The target is a recombinase family protein from Actinomycetes, possibly a single domain of it: MARTAILYARSNRRENVDRQVRELEEWCDRAGVVPVSTVAEVAIGVRASRRCKQVLMDAAAGLADLVLIRDVSRLSEDPAQLEQIIGEHRSRLAISREDRHH

The starting design is an 83-residue minibinder: MSKEEFKEEFADLIYDFMYGIVEAYAEGDITKKQAVNILKNIAEKAISLGILSKEEAEEYLKEFEKEAPEVIKEVLEELEEEE

Co-folded model of the target and the binder:
């Protein structure tokens, strides 16, 4: 069966959030992943929001196989918090920006 | 997972995190000061954990000079001050 994903997008501006959502949807089409919900926030993201944390907890509870994000900074801009999030949720995170540049 | 595979995967995550911070700065999500501090902290953590050498962390940062020259220049200067 195809894996399922919750799409999570966050930026300071609606146009950037909308662009993220389109990119995540295109990634799902290419990867054969089924988007079962989309959580889009226009918000400042110094730390993970309540909605972001709920998305991670929903996937951890099995409501989707993956949380799909553009890049890890969409979850948190705080390195210590991001380390904690990655430590707890890494196996269920998918990142649409997959290219290595170094 | 082998040590080599672990390092490669974490190095990719470090690069992705740096990319996301530079993008956030370019999008107006964060200030120059915030971007500099966050990027410095990312690099220092990657170095202290042995995921990247100092030279590798600087190479990662330099890949973003075109996007955010004022930020990257300051981060590199601050990393040099730790000697």
């Amino acid at each position: 069966m195809a894996r399922t994903a919750i799409l999570y997008a966050r930026s300071n501006r609606r146009e950037n959030v909308d662009r993220q959502v389109r990119e995540l949807e295109e990634w799902c089409d290419r990867a054969g992943v089924v988007p079962v919900s989309t959580v889009a926030e226009v918000a400042i993201g110094v730390r993970a929001s309540r909605r972001c944390k709920q998305v991670l907890m929903d996937a951890a509870a099995g409501l989707a196989d993956l949380v799909l994000i553009r890049d890890v900074s969409r979850l948190s801009e705080d390195p210590a918090q991001l380390e904690q999030i990655i430590g707890e949720h890494r196996s269920r995170l998918a990142i649409s920006r997959e290219d290595r540049h170094h | 997972m082998s040590k080599e595979e672990f390092k490669e995967e974490f190095a990719d995550l470090i690069y992705d995190f740096m990319y996301g911070i530079v993008e956030a700065y370019a999008e107006g999500d964060i200030t120059k000061k915030q971007a500099v501090n966050i990027l410095k902290n990312i690099a220092e953590k990657a170095i202290s954990l042995g995921i990247l050498s100092k030279e590798e962390a600087e190479e990662y940062l330099k890949e973003f000079e075109k996007e955010a020259p004022e930020v990257i220049k300051e981060v590199l200067e601050e990393l040099e001050e730790e000697e």

The site combines a largely nonpolar patch (target V72, P79, L82 and I86) with a polar, arginine-rich region (target N12, N16, R19, R70 and R74). The binder meets it mainly through its first helix and the loop that follows. Every structure and outcome here is computed, with no measured affinity behind it.

The first step is M1F, at the binder's N-terminus, and the variant is predicted to outperform the starting design by a wide margin. Neither side chain holds a steady contact with the target. In the second helix, binder I38 newly rests against target E77 and K45 against P79, but the contacts do not explain how the mutation brings this about. F1 is carried forward.

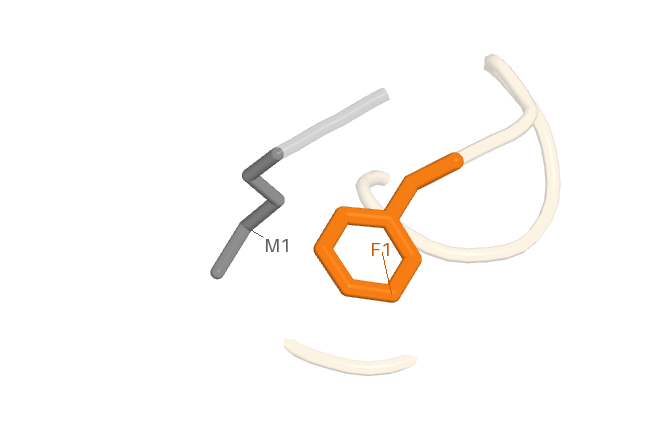
M1F, with the old binder overlaid on the new pose and no target residue near enough to draw; close-ups show old side chains in gray, new ones in orange and target residues in blue. The close-ups each come from a single predicted structure, whose polar contacts are dashed; only those that persist from model to model count as bonds in the text.

The binder with E27N, at the end of the first helix, is predicted to fall far below the best design so far. E27 forms salt bridges with target R19 and R70 and lies against N16. Asparagine is shorter and uncharged, so it probably cannot hold the arginines, and no reliable pose emerges.

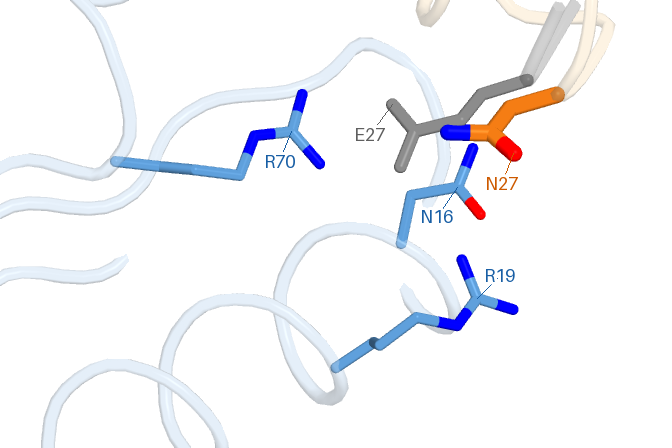
E27N with target N16, R19 and R70.

Y19N and I21V come together in the first helix, and the modelled binding is weaker. Y19 leans on target R100, whereas asparagine finds no lasting partner. I21 packs against S73 and E77, whereas the smaller valine only grazes S73. Either loss could be responsible, and neither mutation is kept.

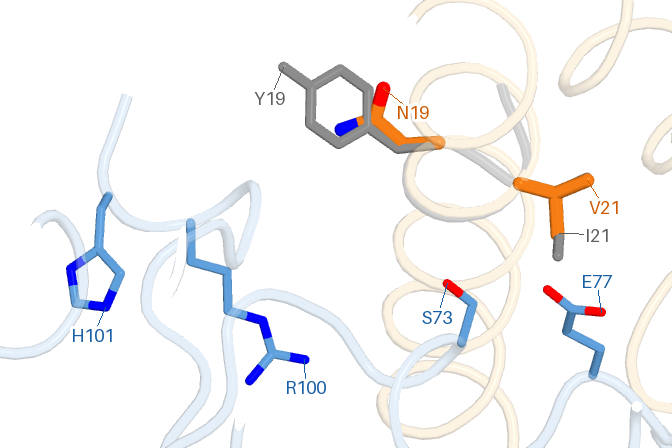
Y19N and I21V with target S73, E77, R100 and H101.

Taken on its own, L13E in the first helix is predicted to disfavor binding strongly. Leucine lightly touches target V72, I86, R90 and I95. Glutamate packs on I86 and gains a salt bridge with R90, but the binder's E27–R19 bridge and D16–D71 contact disappear. Placing a charge among nonpolar side chains probably costs more than the new ion pair returns.

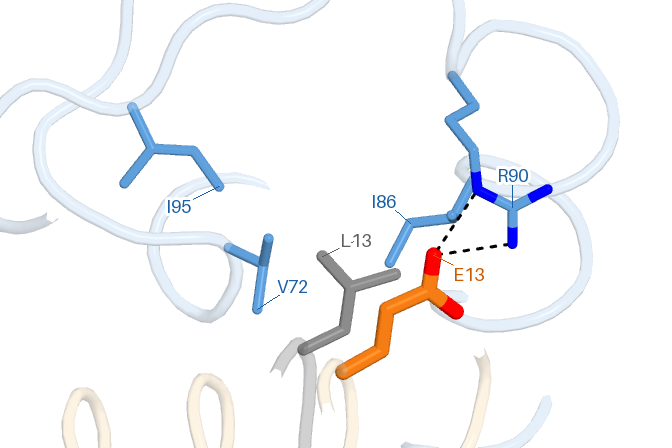
L13E with target V72, I86, R90 and I95.

Consider G20M, also in the first helix. Relative to the best design so far, predicted affinity is sharply lowered. Glycine sits just within reach of target R70, D71, S73 and R74, and with methionine the binder has no dependable placement. The helix seems to pass too close here to admit a long side chain.

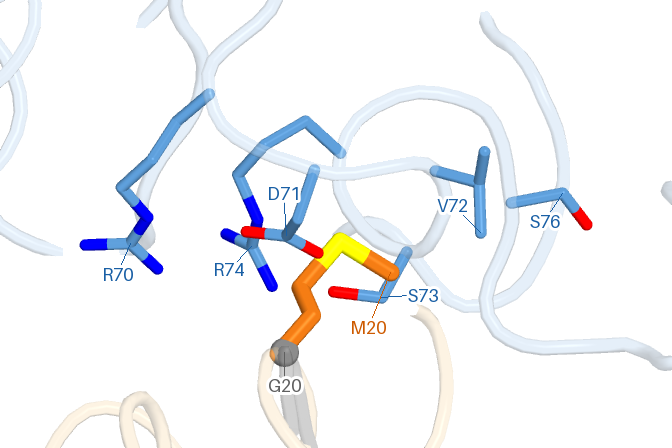
G20M overlaid on the earlier pose, with target R70, D71, V72, S73, R74 and S76.

The binder is changed by K45F in its second helix, and what follows is a predicted gain in binding. Lysine touches target P79 and forms a salt bridge with E83. Phenylalanine gives up the bridge but covers P79, A80 and E83, while binder N41 also reaches P79. A ring on proline and alanine plausibly buries nonpolar surface worth more than the ion pair. F45 is kept.

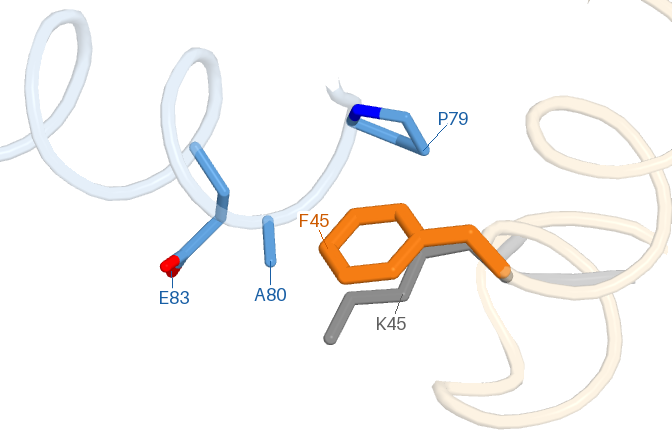
K45F with target P79, A80 and E83.

The next step, E27M, is predicted to underperform the best design so far by a large margin. Methionine has roughly the reach of glutamate but no charge to offer target R19 and R70, and the pose becomes uncertain. Length alone is apparently insufficient.

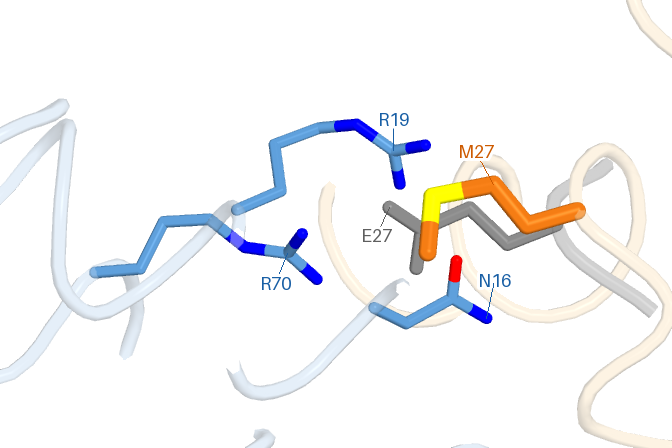
E27M overlaid on the earlier pose, with target N16, R19 and R70.

The binder with F17N in the first helix and N41V in the second is expected to bind far more weakly. F17 lies across target V72, S73, E77, P79 and L82, and N41 touches P79; the variant yields no trustworthy pose. A small polar group would suit that patch poorly, although the two mutations cannot be judged separately.

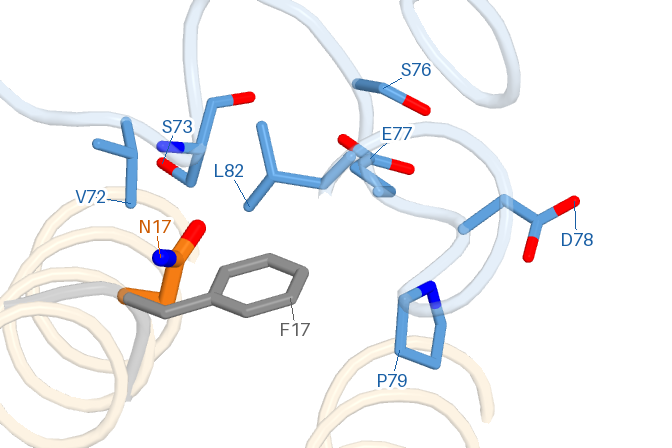
F17N overlaid on the earlier pose, with target residues including V72, S73, E77, P79 and L82.

F17L is paired with E44K in the second helix, and the variant is predicted to bind tighter. Leucine keeps the phenylalanine's contacts except that with target V72. Binder L13 now packs against V72 and L82, and F6 against E83, while I21 loses S73 and E23 loses R70. Position 44 has no steady contact before or after. The smaller leucine may let the helix settle differently, but the gain belongs to the pair, and both are carried forward.

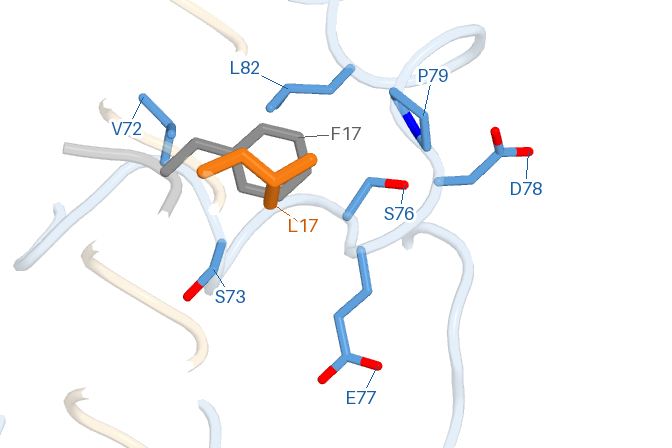
F17L with target residues including V72, S73, E77, P79 and L82.

Taken alone, D29L, in the loop after the first helix, is predicted to be very unfavorable. Aspartate hydrogen-bonds to target S11, N16 and the backbone of N12 and R13, and forms a salt bridge with R74. Leucine's side chain can do none of this, which likely explains why no convincing pose is found.

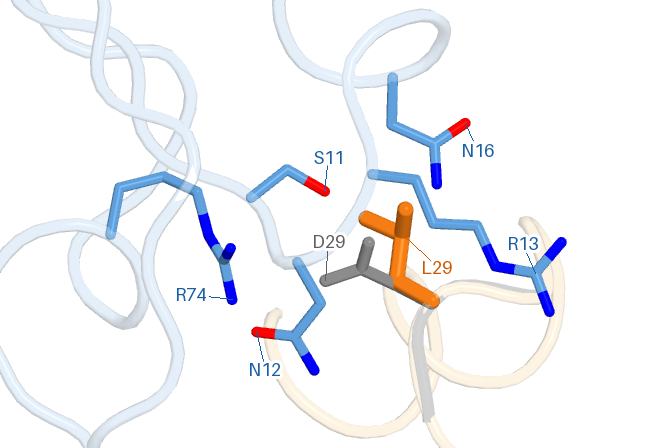
D29L overlaid on the earlier pose, with target S11, N12, R13, N16 and R74.

Consider E23M in the first helix. Predicted affinity is about the same as for the best design so far. A salt bridge with target R97 gives way to packing against D71, apparently an even trade. E23 stays.

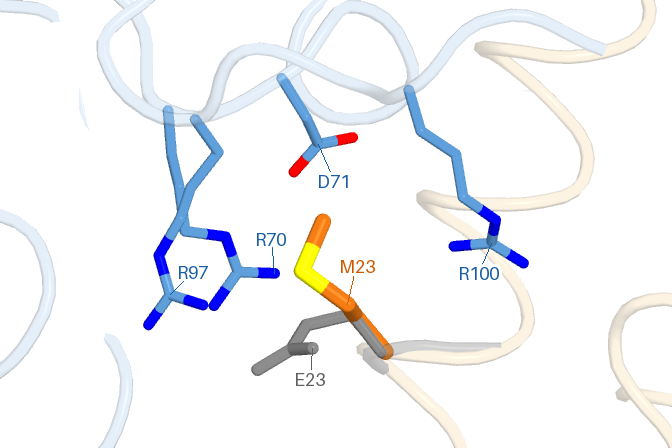
E23M with target R70, D71, R97 and R100.

The binder is changed by I21E, and a severe impairment is predicted. Isoleucine rests against target E77. Glutamate would put one negative charge beside another, a likely reason that the variant cannot be placed with confidence.

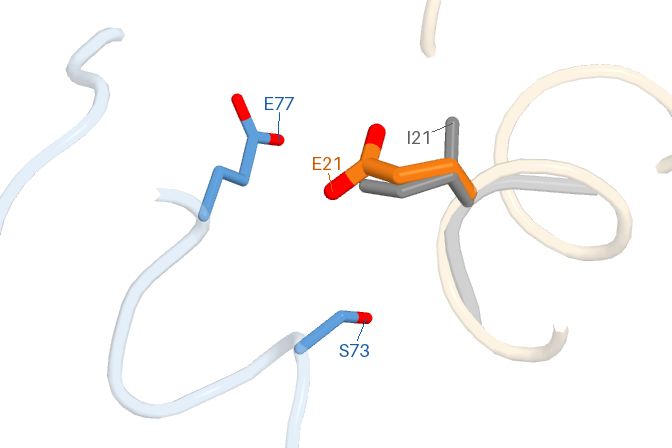
I21E overlaid on the earlier pose, with target S73 and E77.

With Y19A, the binder roughly matches the best design so far in predicted binding. The tyrosine only brushes target R97, R100 and H101, and alanine makes no steady contact, so the ring seems to contribute little here. This hints that I21V caused the earlier paired loss, though the background differs and asparagine is not alanine. Y19 is retained.

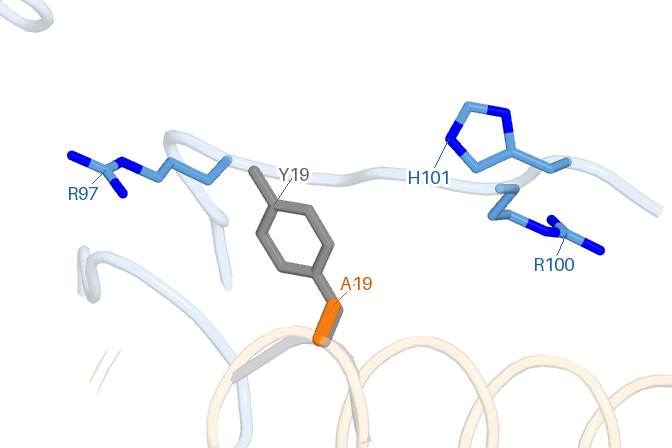
Y19A with target R97, R100 and H101.

The binder with E27K is predicted to fall well short of the best design so far. A positive charge replaces the carboxylate that pairs with target R19 and R70, and no reliable pose remains. Taken with asparagine and methionine, lysine suggests that the negative charge is what matters.

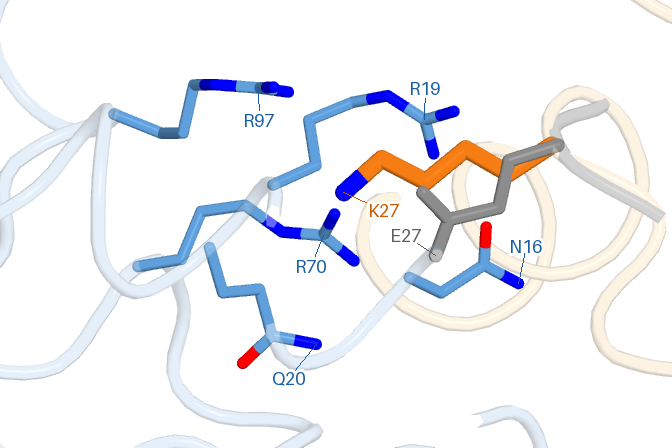
E27K overlaid on the earlier pose, with target N16, R19, Q20, R70 and R97.

Set against the best design so far, the D29R variant is computed to bind much more weakly. Arginine is polar, but it brings bulk and positive charge to where aspartate accepts hydrogen bonds and pairs with target R74. The pose is again uncertain, probably because neither shape nor charge fits.

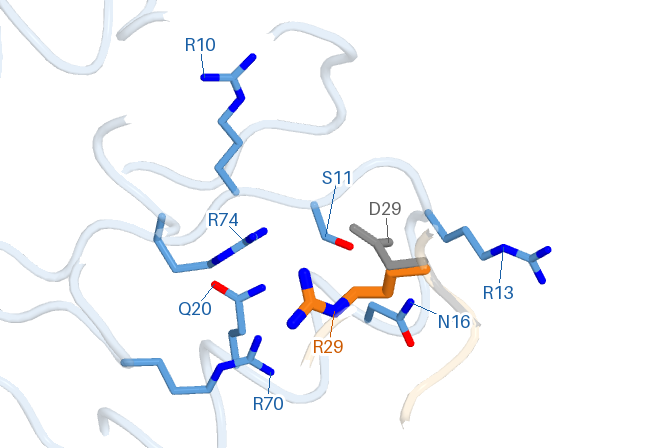
D29R overlaid on the earlier pose, with target residues including S11, R13, N16, R70 and R74.

On its own, A24S in the first helix is predicted to favor binding. Alanine is scarcely in contact with target R74, whereas serine hydrogen-bonds to it. Binder D16 also gains a hydrogen bond to H101, and Y19 settles against D71 and R97. The hydroxyl seems to give the arginine a partner with little added bulk. S24 is carried forward.

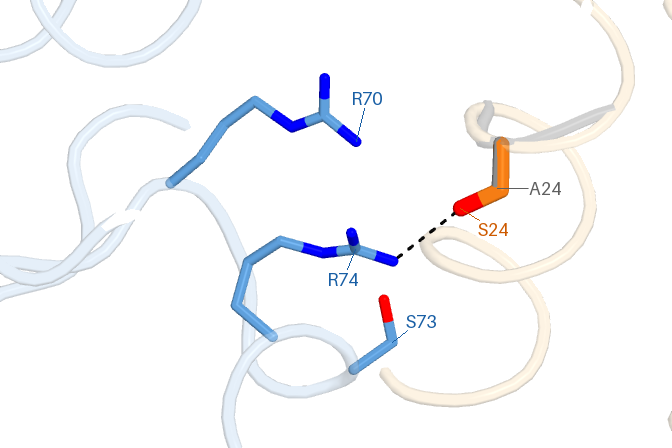
A24S with target R70, S73 and R74.

Consider D29S. Predicted affinity is greatly lowered. Serine hydrogen-bonds to target S11 and N16, and the main-chain bond to N12 survives, but aspartate's bonds to the backbone of N12 and R13 are gone. Binder G28 also loses its bond to R13, and Y19 its packing on D71 and R97. A hydroxyl apparently cannot replace a carboxylate that grips the target's loop at several points.

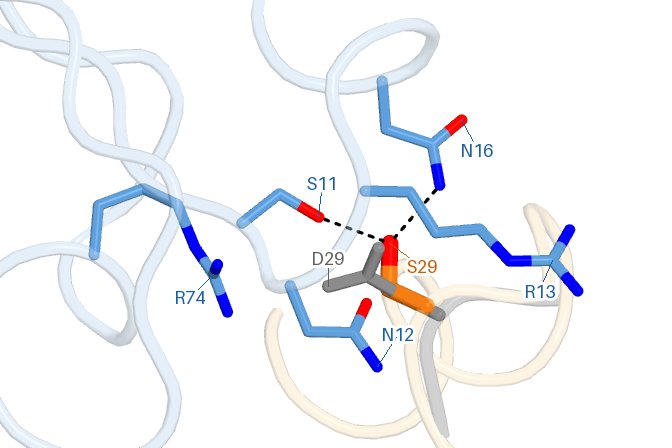
D29S with target S11, N12, R13, N16 and R74.

The binder is changed by E27Q and D29A together, and a large loss of binding is predicted. The carboxylate paired with target R70 and the one bonded to N12, R13 and N16 both disappear, and no credible pose is obtained. The share of each is unknown, but the result agrees with the single mutations at both positions.

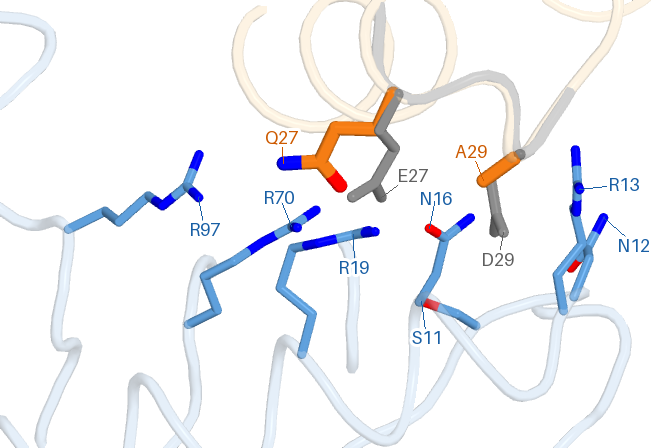
E27Q and D29A overlaid on the earlier pose, with target S11, N12, R13, N16, R19, R70 and R97.

The best design overall carries M1F, F17L, A24S, E44K and K45F. Its interface is modelled with confidence, and it is predicted to bind far better than the start: FSKEEFKEEFADLIYDLMYGIVESYAEGDITKKQAVNILKNIAKFAISLGILSKEEAEEYLKEFEKEAPEVIKEVLEELEEEE

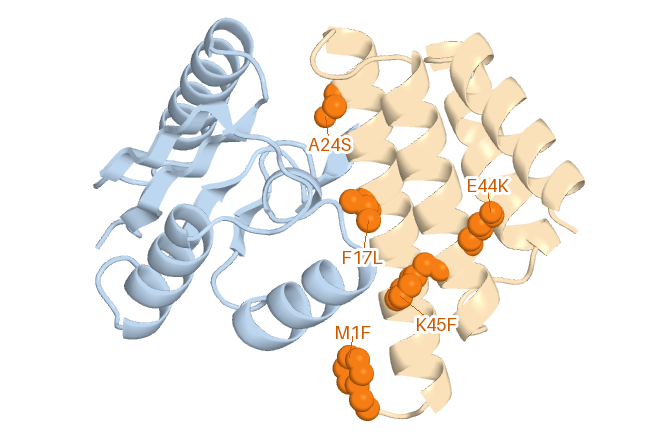
The final complex, with the target in pale blue, the binder in pale orange and side chains that differ from the start as orange spheres.

Against this target, the predictions favor two acidic anchors on the binder: glutamate at 27, facing target R70 and R19, and aspartate at 29, bonded to N16 and the backbone of N12 and R13. Nearby, they favor serine at 24 to meet R74, and glycine at 20, where room appears scarce.

The other side of the interface does best in the models with nonpolar side chains: binder L13 and L17 on the patch around target V72, P79 and L82, I21 against E77, and F45 over P79 and A80. Positions 19 and 23 look more tolerant. F1 helps for reasons the contacts leave unclear, and K44 is never tested apart from L17. The predictions argue against replacing either acidic anchor, adding bulk at 20, or placing a negative charge at 13 or 21, even where it offers a new salt bridge.